The starting design was a helical minibinder of 93 residues, set against the Schizosaccharomyces homolog of the guanine nucleotide exchange factor MSS4. All structures and outcomes described here were computed, not measured.

Target sequence: MSNLRIVCQHCPSVVFNNKRPDVVKRPTMSAMLHSETQEDLETDDFFLLKDPFAFDNVSVSKPLANNYKLLACADCEKGPLGYYDSKNNEYLLLCSLEKN

Starting binder sequence: MTEKEILRDYVERMQRIMRRHGFPPSDRTREIIREAQAVIGSGREYSAEELLKVGRKVNFIIGLDITPDQDEMFDESLEAFREFKRRMRAADQ

The binder's third helix lay at the centre of the interface, pressing Phe60, Ile61 and Leu64 onto a largely hydrophobic surface that included target Pro52, Phe53, Val60 and Tyr91. Helix 2 also covered target Phe53, while helix 4 formed salt bridges with target Lys62, Asp75 and Glu77. Each variant carried two binder mutations and was compared with the incumbent, the best design up to that point.

## Variant 1: Leu64 and Lys85

Changing Leu64 to Ile and Lys85 to Glu greatly decreased predicted affinity. On helix 3, isoleucine kept the backbone hydrogen bond to target Lys69 but no longer reached target Pro52. On helix 4, Lys85 had paired with target Glu77 and bonded to the backbone of target Ala74 and Asp75. Glutamate surrendered these interactions and put a like charge beside that aspartate, a plausible source of repulsion.

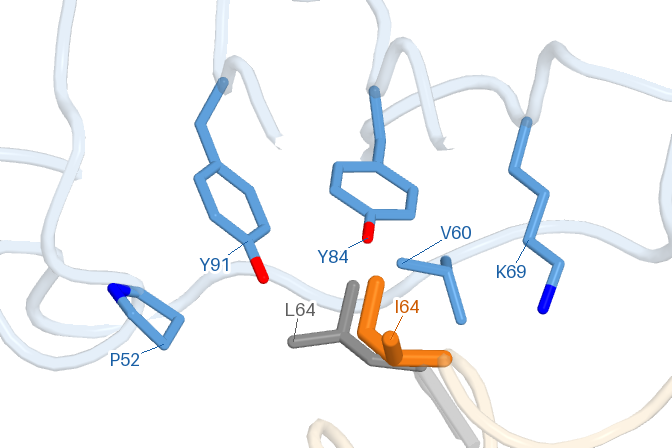
Leu64 to Ile, with the old side chain in gray, the new in orange, and target Pro52, Val60, Lys69, Tyr84 and Tyr91 in blue. Throughout, dashed lines are the polar contacts of just the one model drawn; the description keeps to bonds found in a majority of the models.

## Variant 2: Ile32 and Phe81

The variant carrying Ile32 to Gln and Phe81 to Asp was expected to bind more weakly than the incumbent. Glutamine on helix 2 still lay against target Phe53, though it offered the ring a more polar partner. On helix 4, aspartate replaced a ring that had rested on target Ala74 and brought negative charge near target Glu77, probably a poor match for this acidic loop.

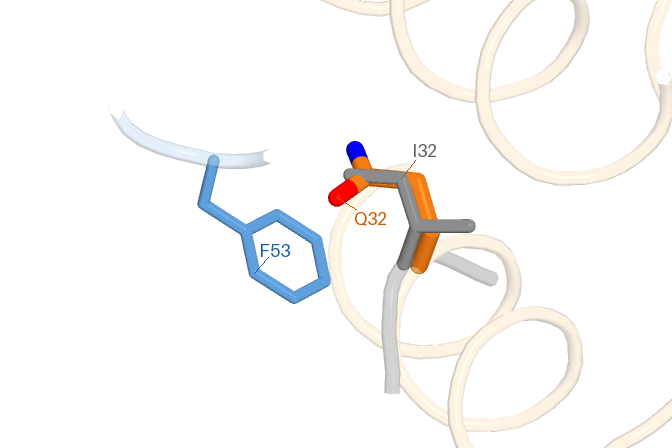
Ile32 to Gln beside target Phe53.

## Variant 3: Ile61 and Leu64

With Ile61 to Arg and Leu64 to Val, affinity was predicted to fall sharply. Arginine exchanged packing against target Pro52 and Phe53 for a hydrogen bond to target Tyr91, which lost its bond to binder Arg28. The shorter valine let go of target Pro52 and Val60. Placing a charge on this hydrophobic patch may have been costly, although neither mutation was tested alone.

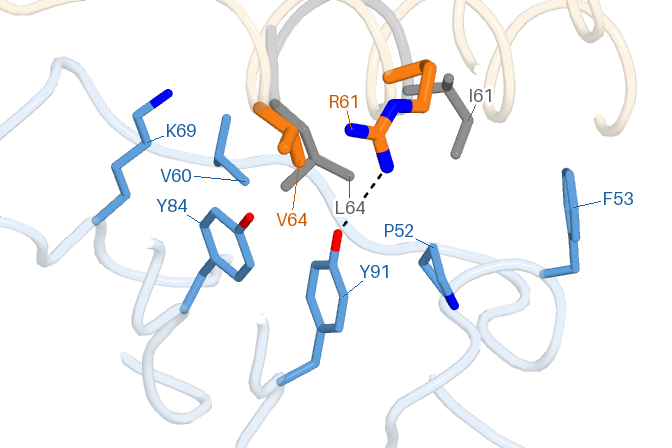
Ile61 to Arg and Leu64 to Val among target Pro52, Phe53, Val60 and Tyr91.

## Variant 4: Glu3 and Glu35

Introducing Glu3 to Met and Glu35 to Leu improved modelled binding, and both were carried forward. Position 3, on helix 1, had no lasting contact with the target, and position 35, on helix 2, only grazed target Phe53 before and after. Binder Lys57 gained a hydrogen bond to the backbone of target Phe55. Leucine may suit an aromatic neighbor better than glutamate does, but the contacts explained little of the gain.

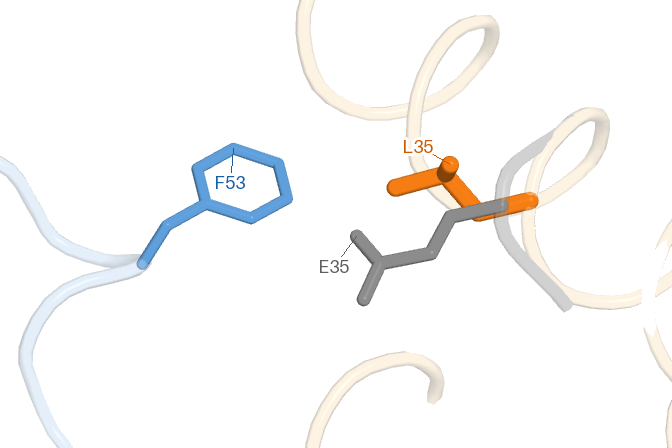
Glu35 to Leu near target Phe53.

## Variant 5: Leu64 and Phe81

Against the new incumbent, Leu64 to Phe with Phe81 to Tyr was predicted to bind far worse. Tyrosine preserved the contact with target Ala74. The ring at position 64 additionally reached target Val60 and Leu71, but binder Phe60 lost its hold on target Pro52, Ser59 and Val60. Two large rings one helical turn apart may have competed for the same space.

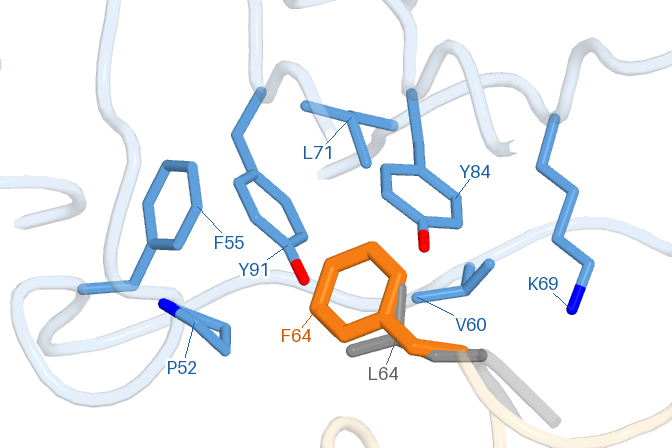
Leu64 to Phe among target Pro52, Val60, Leu71, Tyr84 and Tyr91.

## Variant 6: Thr29 and Leu52

The mutations Thr29 to Val and Leu52 to Arg were followed by enhanced predicted binding, and this variant became the incumbent. Neither position, on helices 2 and 3 respectively, engaged the target steadily in either form, and binder Arg89 lost its salt bridge to target Asp75. The contacts did not account for the improvement.

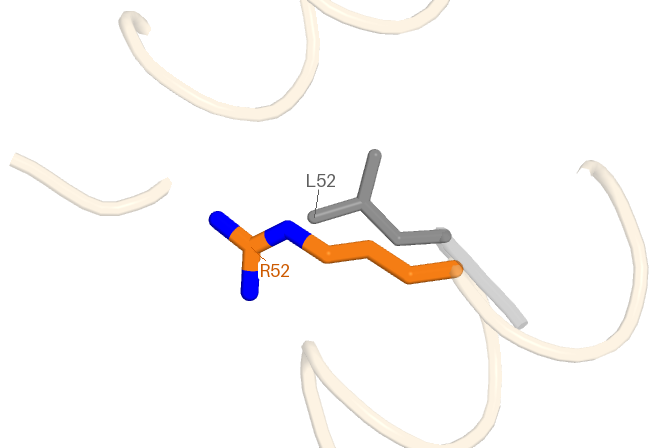
Leu52 to Arg, with no target residue near enough to be drawn.

## Variant 7: Phe60 and Arg82

Changing Phe60 to Ile and Arg82 to His greatly reduced computed affinity. Isoleucine retained target Val58, Ser59 and Val60 but lost target Pro52, Phe55, Leu71 and Tyr91, suggesting that it was too short to span the patch. On helix 4, histidine turned the salt bridge with target Glu77 into a hydrogen bond. Either loss could have contributed.

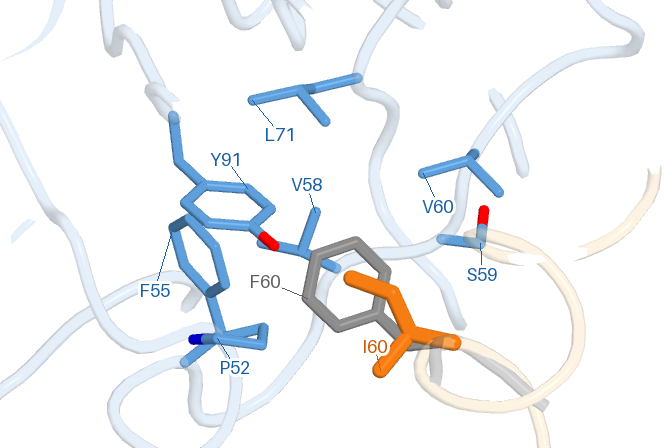
Phe60 to Ile facing target Pro52, Phe55, Val58, Ser59, Val60, Leu71 and Tyr91.

## Variant 8: Pro68 and Met73

The variant with Pro68 to Glu and Met73 to Leu was expected to bind more tightly than the incumbent, which it replaced. In the loop before helix 4, glutamate leaned on target Pro63 as proline had. Position 73, within that helix, made no stable target contact, and binder Arg56 lost a hydrogen bond to target Asn57. The contacts left the gain unexplained, though a change in the binder's own conformation was possible.

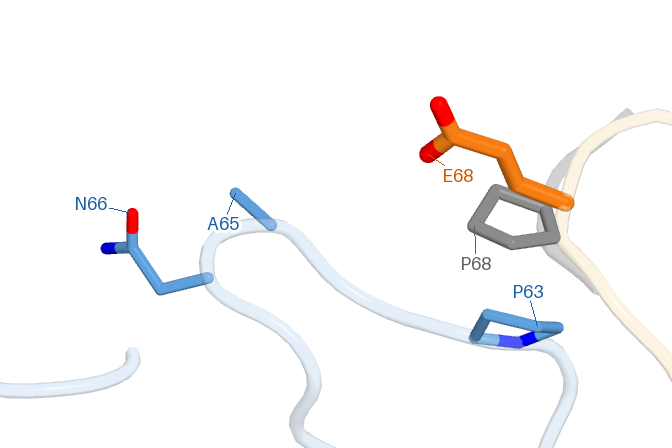
Pro68 to Glu near target Pro63, Ala65 and Asn66.

## Variant 9: Leu64 and Lys85

With Leu64 to Met and Lys85 to Tyr, predicted affinity dropped steeply. Methionine kept the same partners as leucine. Tyrosine packed against target Asp75 and hydrogen-bonded to it, but gave up lysine's bonds to the target backbone and its salt bridge with target Glu77. This suggested, without isolating the effect, that the acidic loop preferred a positive charge at position 85.

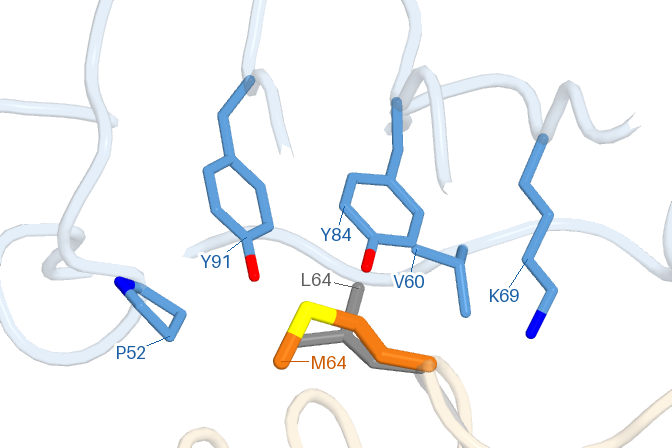
Leu64 to Met among target Pro52, Lys69, Tyr84 and Tyr91.

## Variant 10: Phe74 and Phe81

Introducing Phe74 to Asn and Phe81 to Ile produced a large decline in modelled binding. These helix 4 rings had covered target Ser61 and Lys62, and target Ala74, respectively. Asparagine merely brushed target Pro63, isoleucine found no steady partner, and binder Phe60 lost contact with target Leu71. The broad aromatic faces had probably helped to seat the helix.

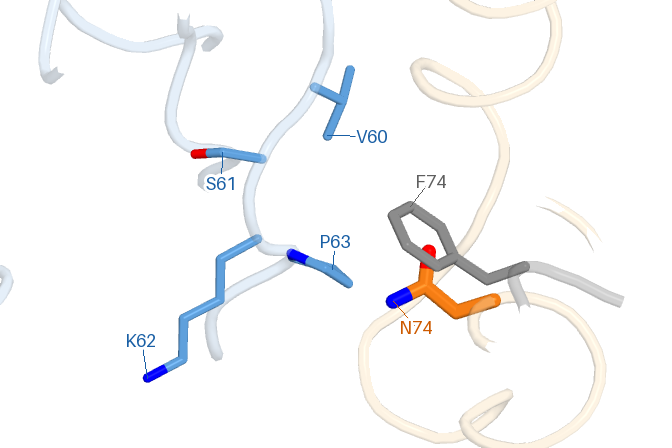
Phe74 to Asn alongside target Val60, Ser61, Lys62 and Pro63.

## Variant 11: Lys53 and Ile66

Relative to the incumbent, Lys53 to Tyr with Ile66 to Phe was computed to bind worse. Tyrosine on helix 3 still touched target Asp56, and loop position 66 kept its backbone bond to target Lys69. Binder Arg56 and Lys57 even gained hydrogen bonds, so the contacts gave no clear cause. Removing a positive charge beside an aspartate may have mattered.

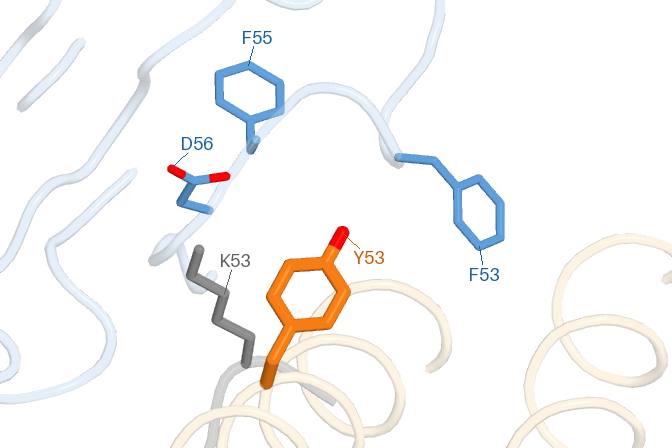
Lys53 to Tyr near target Phe53, Phe55 and Asp56.

## Variant 12: Arg56 and Phe60

The binder received Arg56 to Tyr and Phe60 to Lys, and predicted binding was impaired. On helix 3, tyrosine replaced arginine's salt bridge to target Asp75 with a hydrogen bond and packing. Lysine bonded to the backbone of target Pro52 and Phe55 but abandoned much of the ring's footprint, including target Val60, Leu71 and Tyr91. The new polar bonds apparently did not repay these losses.

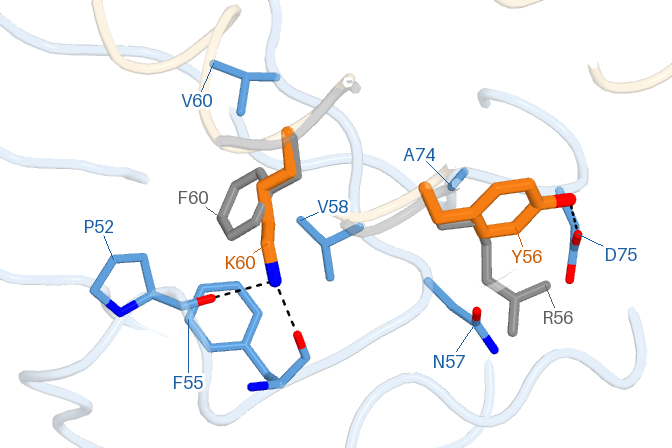
Arg56 to Tyr and Phe60 to Lys with target Pro52, Phe55, Asn57, Val58 and Asp75.

## Variant 13: Glu68 and Arg82

Changing Glu68 to Ile and Arg82 to Lys lowered predicted affinity. The loop residue still met target Pro63. Lysine preserved the salt bridge to target Glu77 but not arginine's packing against it, and binder Gly63 lost its backbone bond to target Lys69. Either loss may have counted, even though the charge at position 82 was conserved.

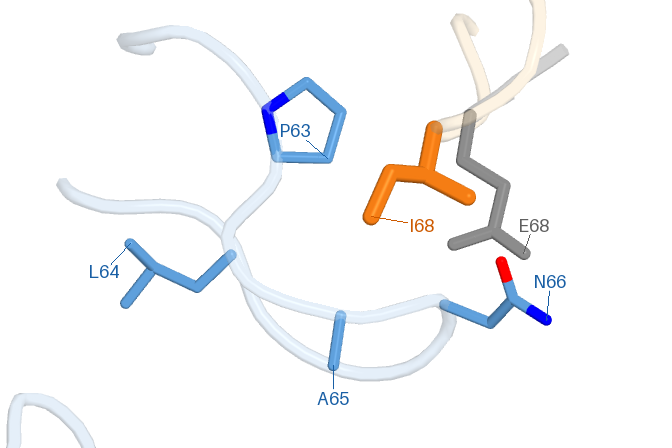
Glu68 to Ile beside target Pro63, Leu64, Ala65 and Asn66.

## Variant 14: Glu31 and Phe60

The variant combining Glu31 to Met and Phe60 to Lys was expected to bind far more weakly than the incumbent. Methionine on helix 2 maintained the contact with target Phe53. Lysine again bonded to the target backbone but now packed only against target Phe55. A second decline with this mutation, under a different partner, suggested that charge was ill suited to the hydrophobic centre.

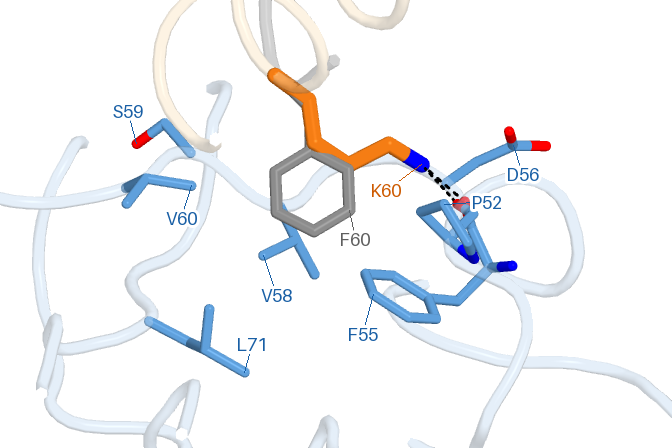
Phe60 to Lys among target Pro52, Phe55, Val58, Val60 and Leu71.

## Variant 15: Ile66 and Asp71

With Ile66 to Leu and Asp71 to Leu, affinity was predicted to decrease. Position 66 kept its backbone bond to target Lys69, but binder Gly63 lost its own. Asp71, on helix 4, had only skirted target Lys62, and leucine made no steady contact. That lysine also parted from binder Phe74 and Asp75, so the cost may have arisen through neighboring residues.

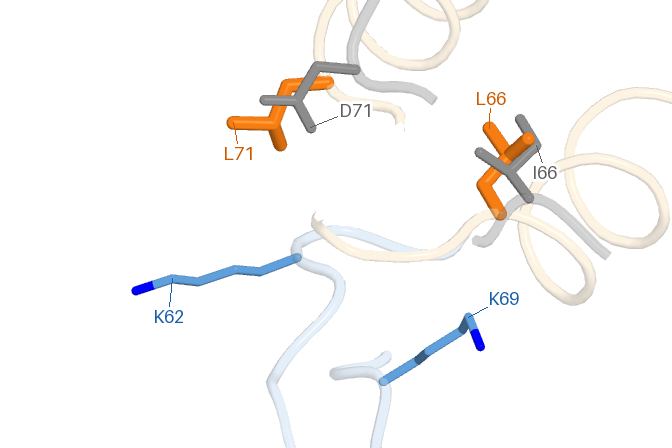
Ile66 to Leu and Asp71 to Leu with target Lys62 and Lys69.

## Variant 16: Glu31 and Asn59

Introducing Glu31 to Thr and Asn59 to Phe brought no clear shift in modelled binding, and the incumbent was retained. Threonine stayed against target Phe53. On helix 3, phenylalanine made fuller contact with target Ser59 than asparagine had, while binder Phe60 lost target Leu71. These changes may have offset each other.

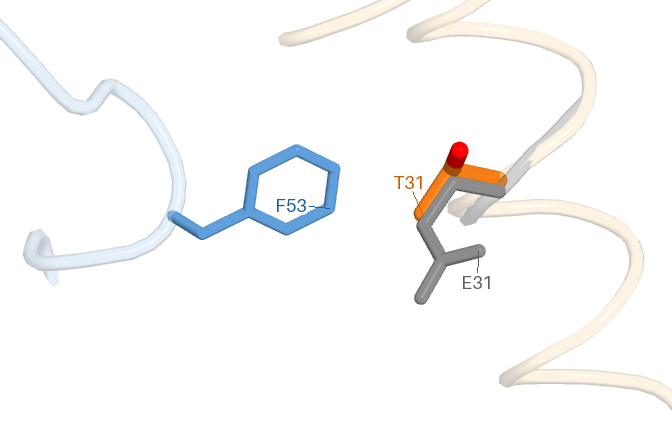
Glu31 to Thr beside target Phe53.

## Variant 17: Arg28 and Leu64

Arg28 to Lys with Leu64 to Val was predicted to bind about as well as the incumbent and was not adopted. On helix 2, lysine traded arginine's hydrogen bonds to target Tyr84, Asn89 and Tyr91 for packing on target Pro52 and Phe53. Valine lost target Pro52, for which lysine perhaps compensated. Its tolerance here pointed toward Arg61 as the main liability in variant 3, although the backgrounds differed.

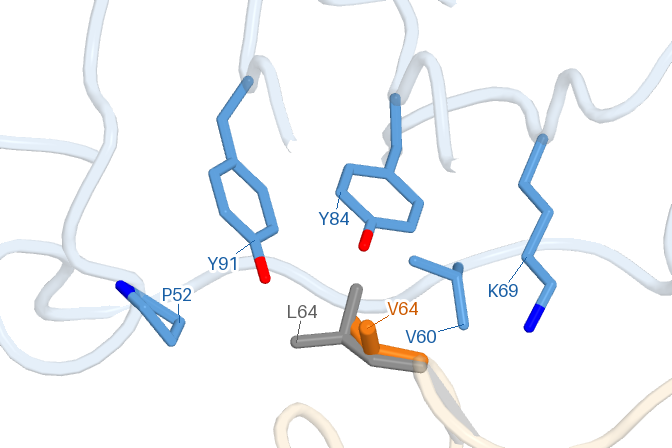
Leu64 to Val among target Pro52, Lys69, Tyr84 and Tyr91.

## Variant 18: Leu35 and Phe60

The binder received Leu35 to Met and Phe60 to Met, with essentially no net effect on predicted binding, so the incumbent stood. Leu35 by now rested on target Phe53, as did its replacement. Met60 covered less than the ring but held target Pro52, Phe55, Val58 and Tyr91. A long, flexible nonpolar chain seemed able to preserve packing that isoleucine and lysine had not.

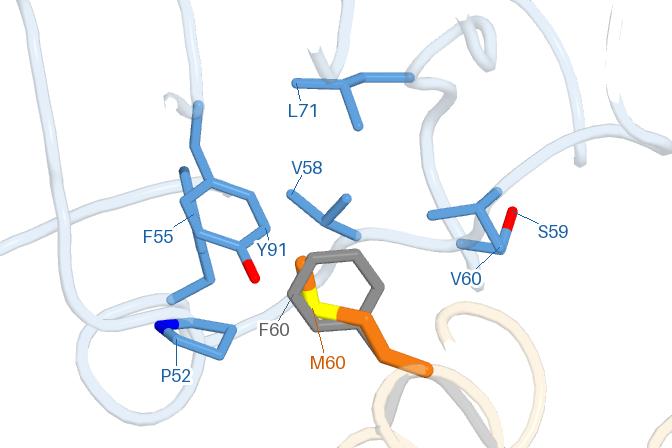
Phe60 to Met facing target Pro52, Phe55, Val58 and Tyr91.

## The resulting design and the target's preferences

The best design was variant 8, predicted to bind far better than the start, with a confidently modelled interface. It carried Glu3 to Met, Thr29 to Val, Glu35 to Leu, Leu52 to Arg, Pro68 to Glu and Met73 to Leu, all at the edge of the interface or outside it.

Final binder sequence: MTMKEILRDYVERMQRIMRRHGFPPSDRVREIIRLAQAVIGSGREYSAEELRKVGRKVNFIIGLDITEDQDELFDESLEAFREFKRRMRAADQ

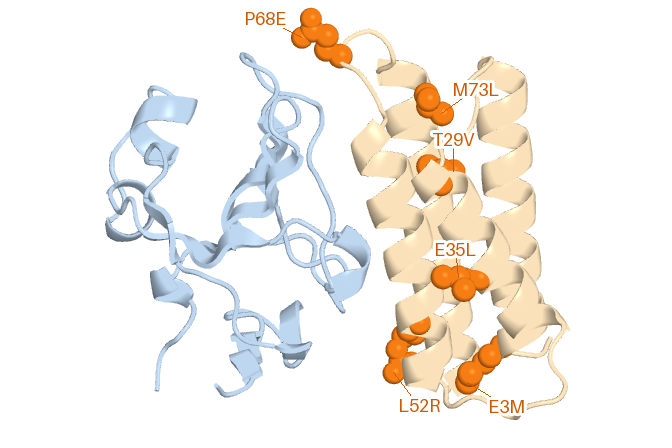
The final complex, with the target in pale blue, the binder in pale orange and side chains that differ from the start as orange spheres.

Because mutations came in pairs, preferences at single positions remained inferences. The predictions favored a nonpolar centre on helix 3: phenylalanine or possibly methionine at 60, isoleucine at 61 and leucine at 64, where valine was tolerated alongside Lys28. Helix 2 covered target Phe53 with hydrophobic residues at 32 and 35, while the binder backbone at 63, 64 and 66 held target Lys69.

Around this centre, the predictions favored phenylalanines at 74 and 81 and complementary charges, with binder Arg56 facing target Asp75, binder Arg82 and Lys85 facing target Glu77, and binder Asp75 facing target Lys62. They argued against charge at 60 or 61, a short branched residue at 60, a second ring at 64, acidic residues at 81 or 85, and removal of the two rings on helix 4.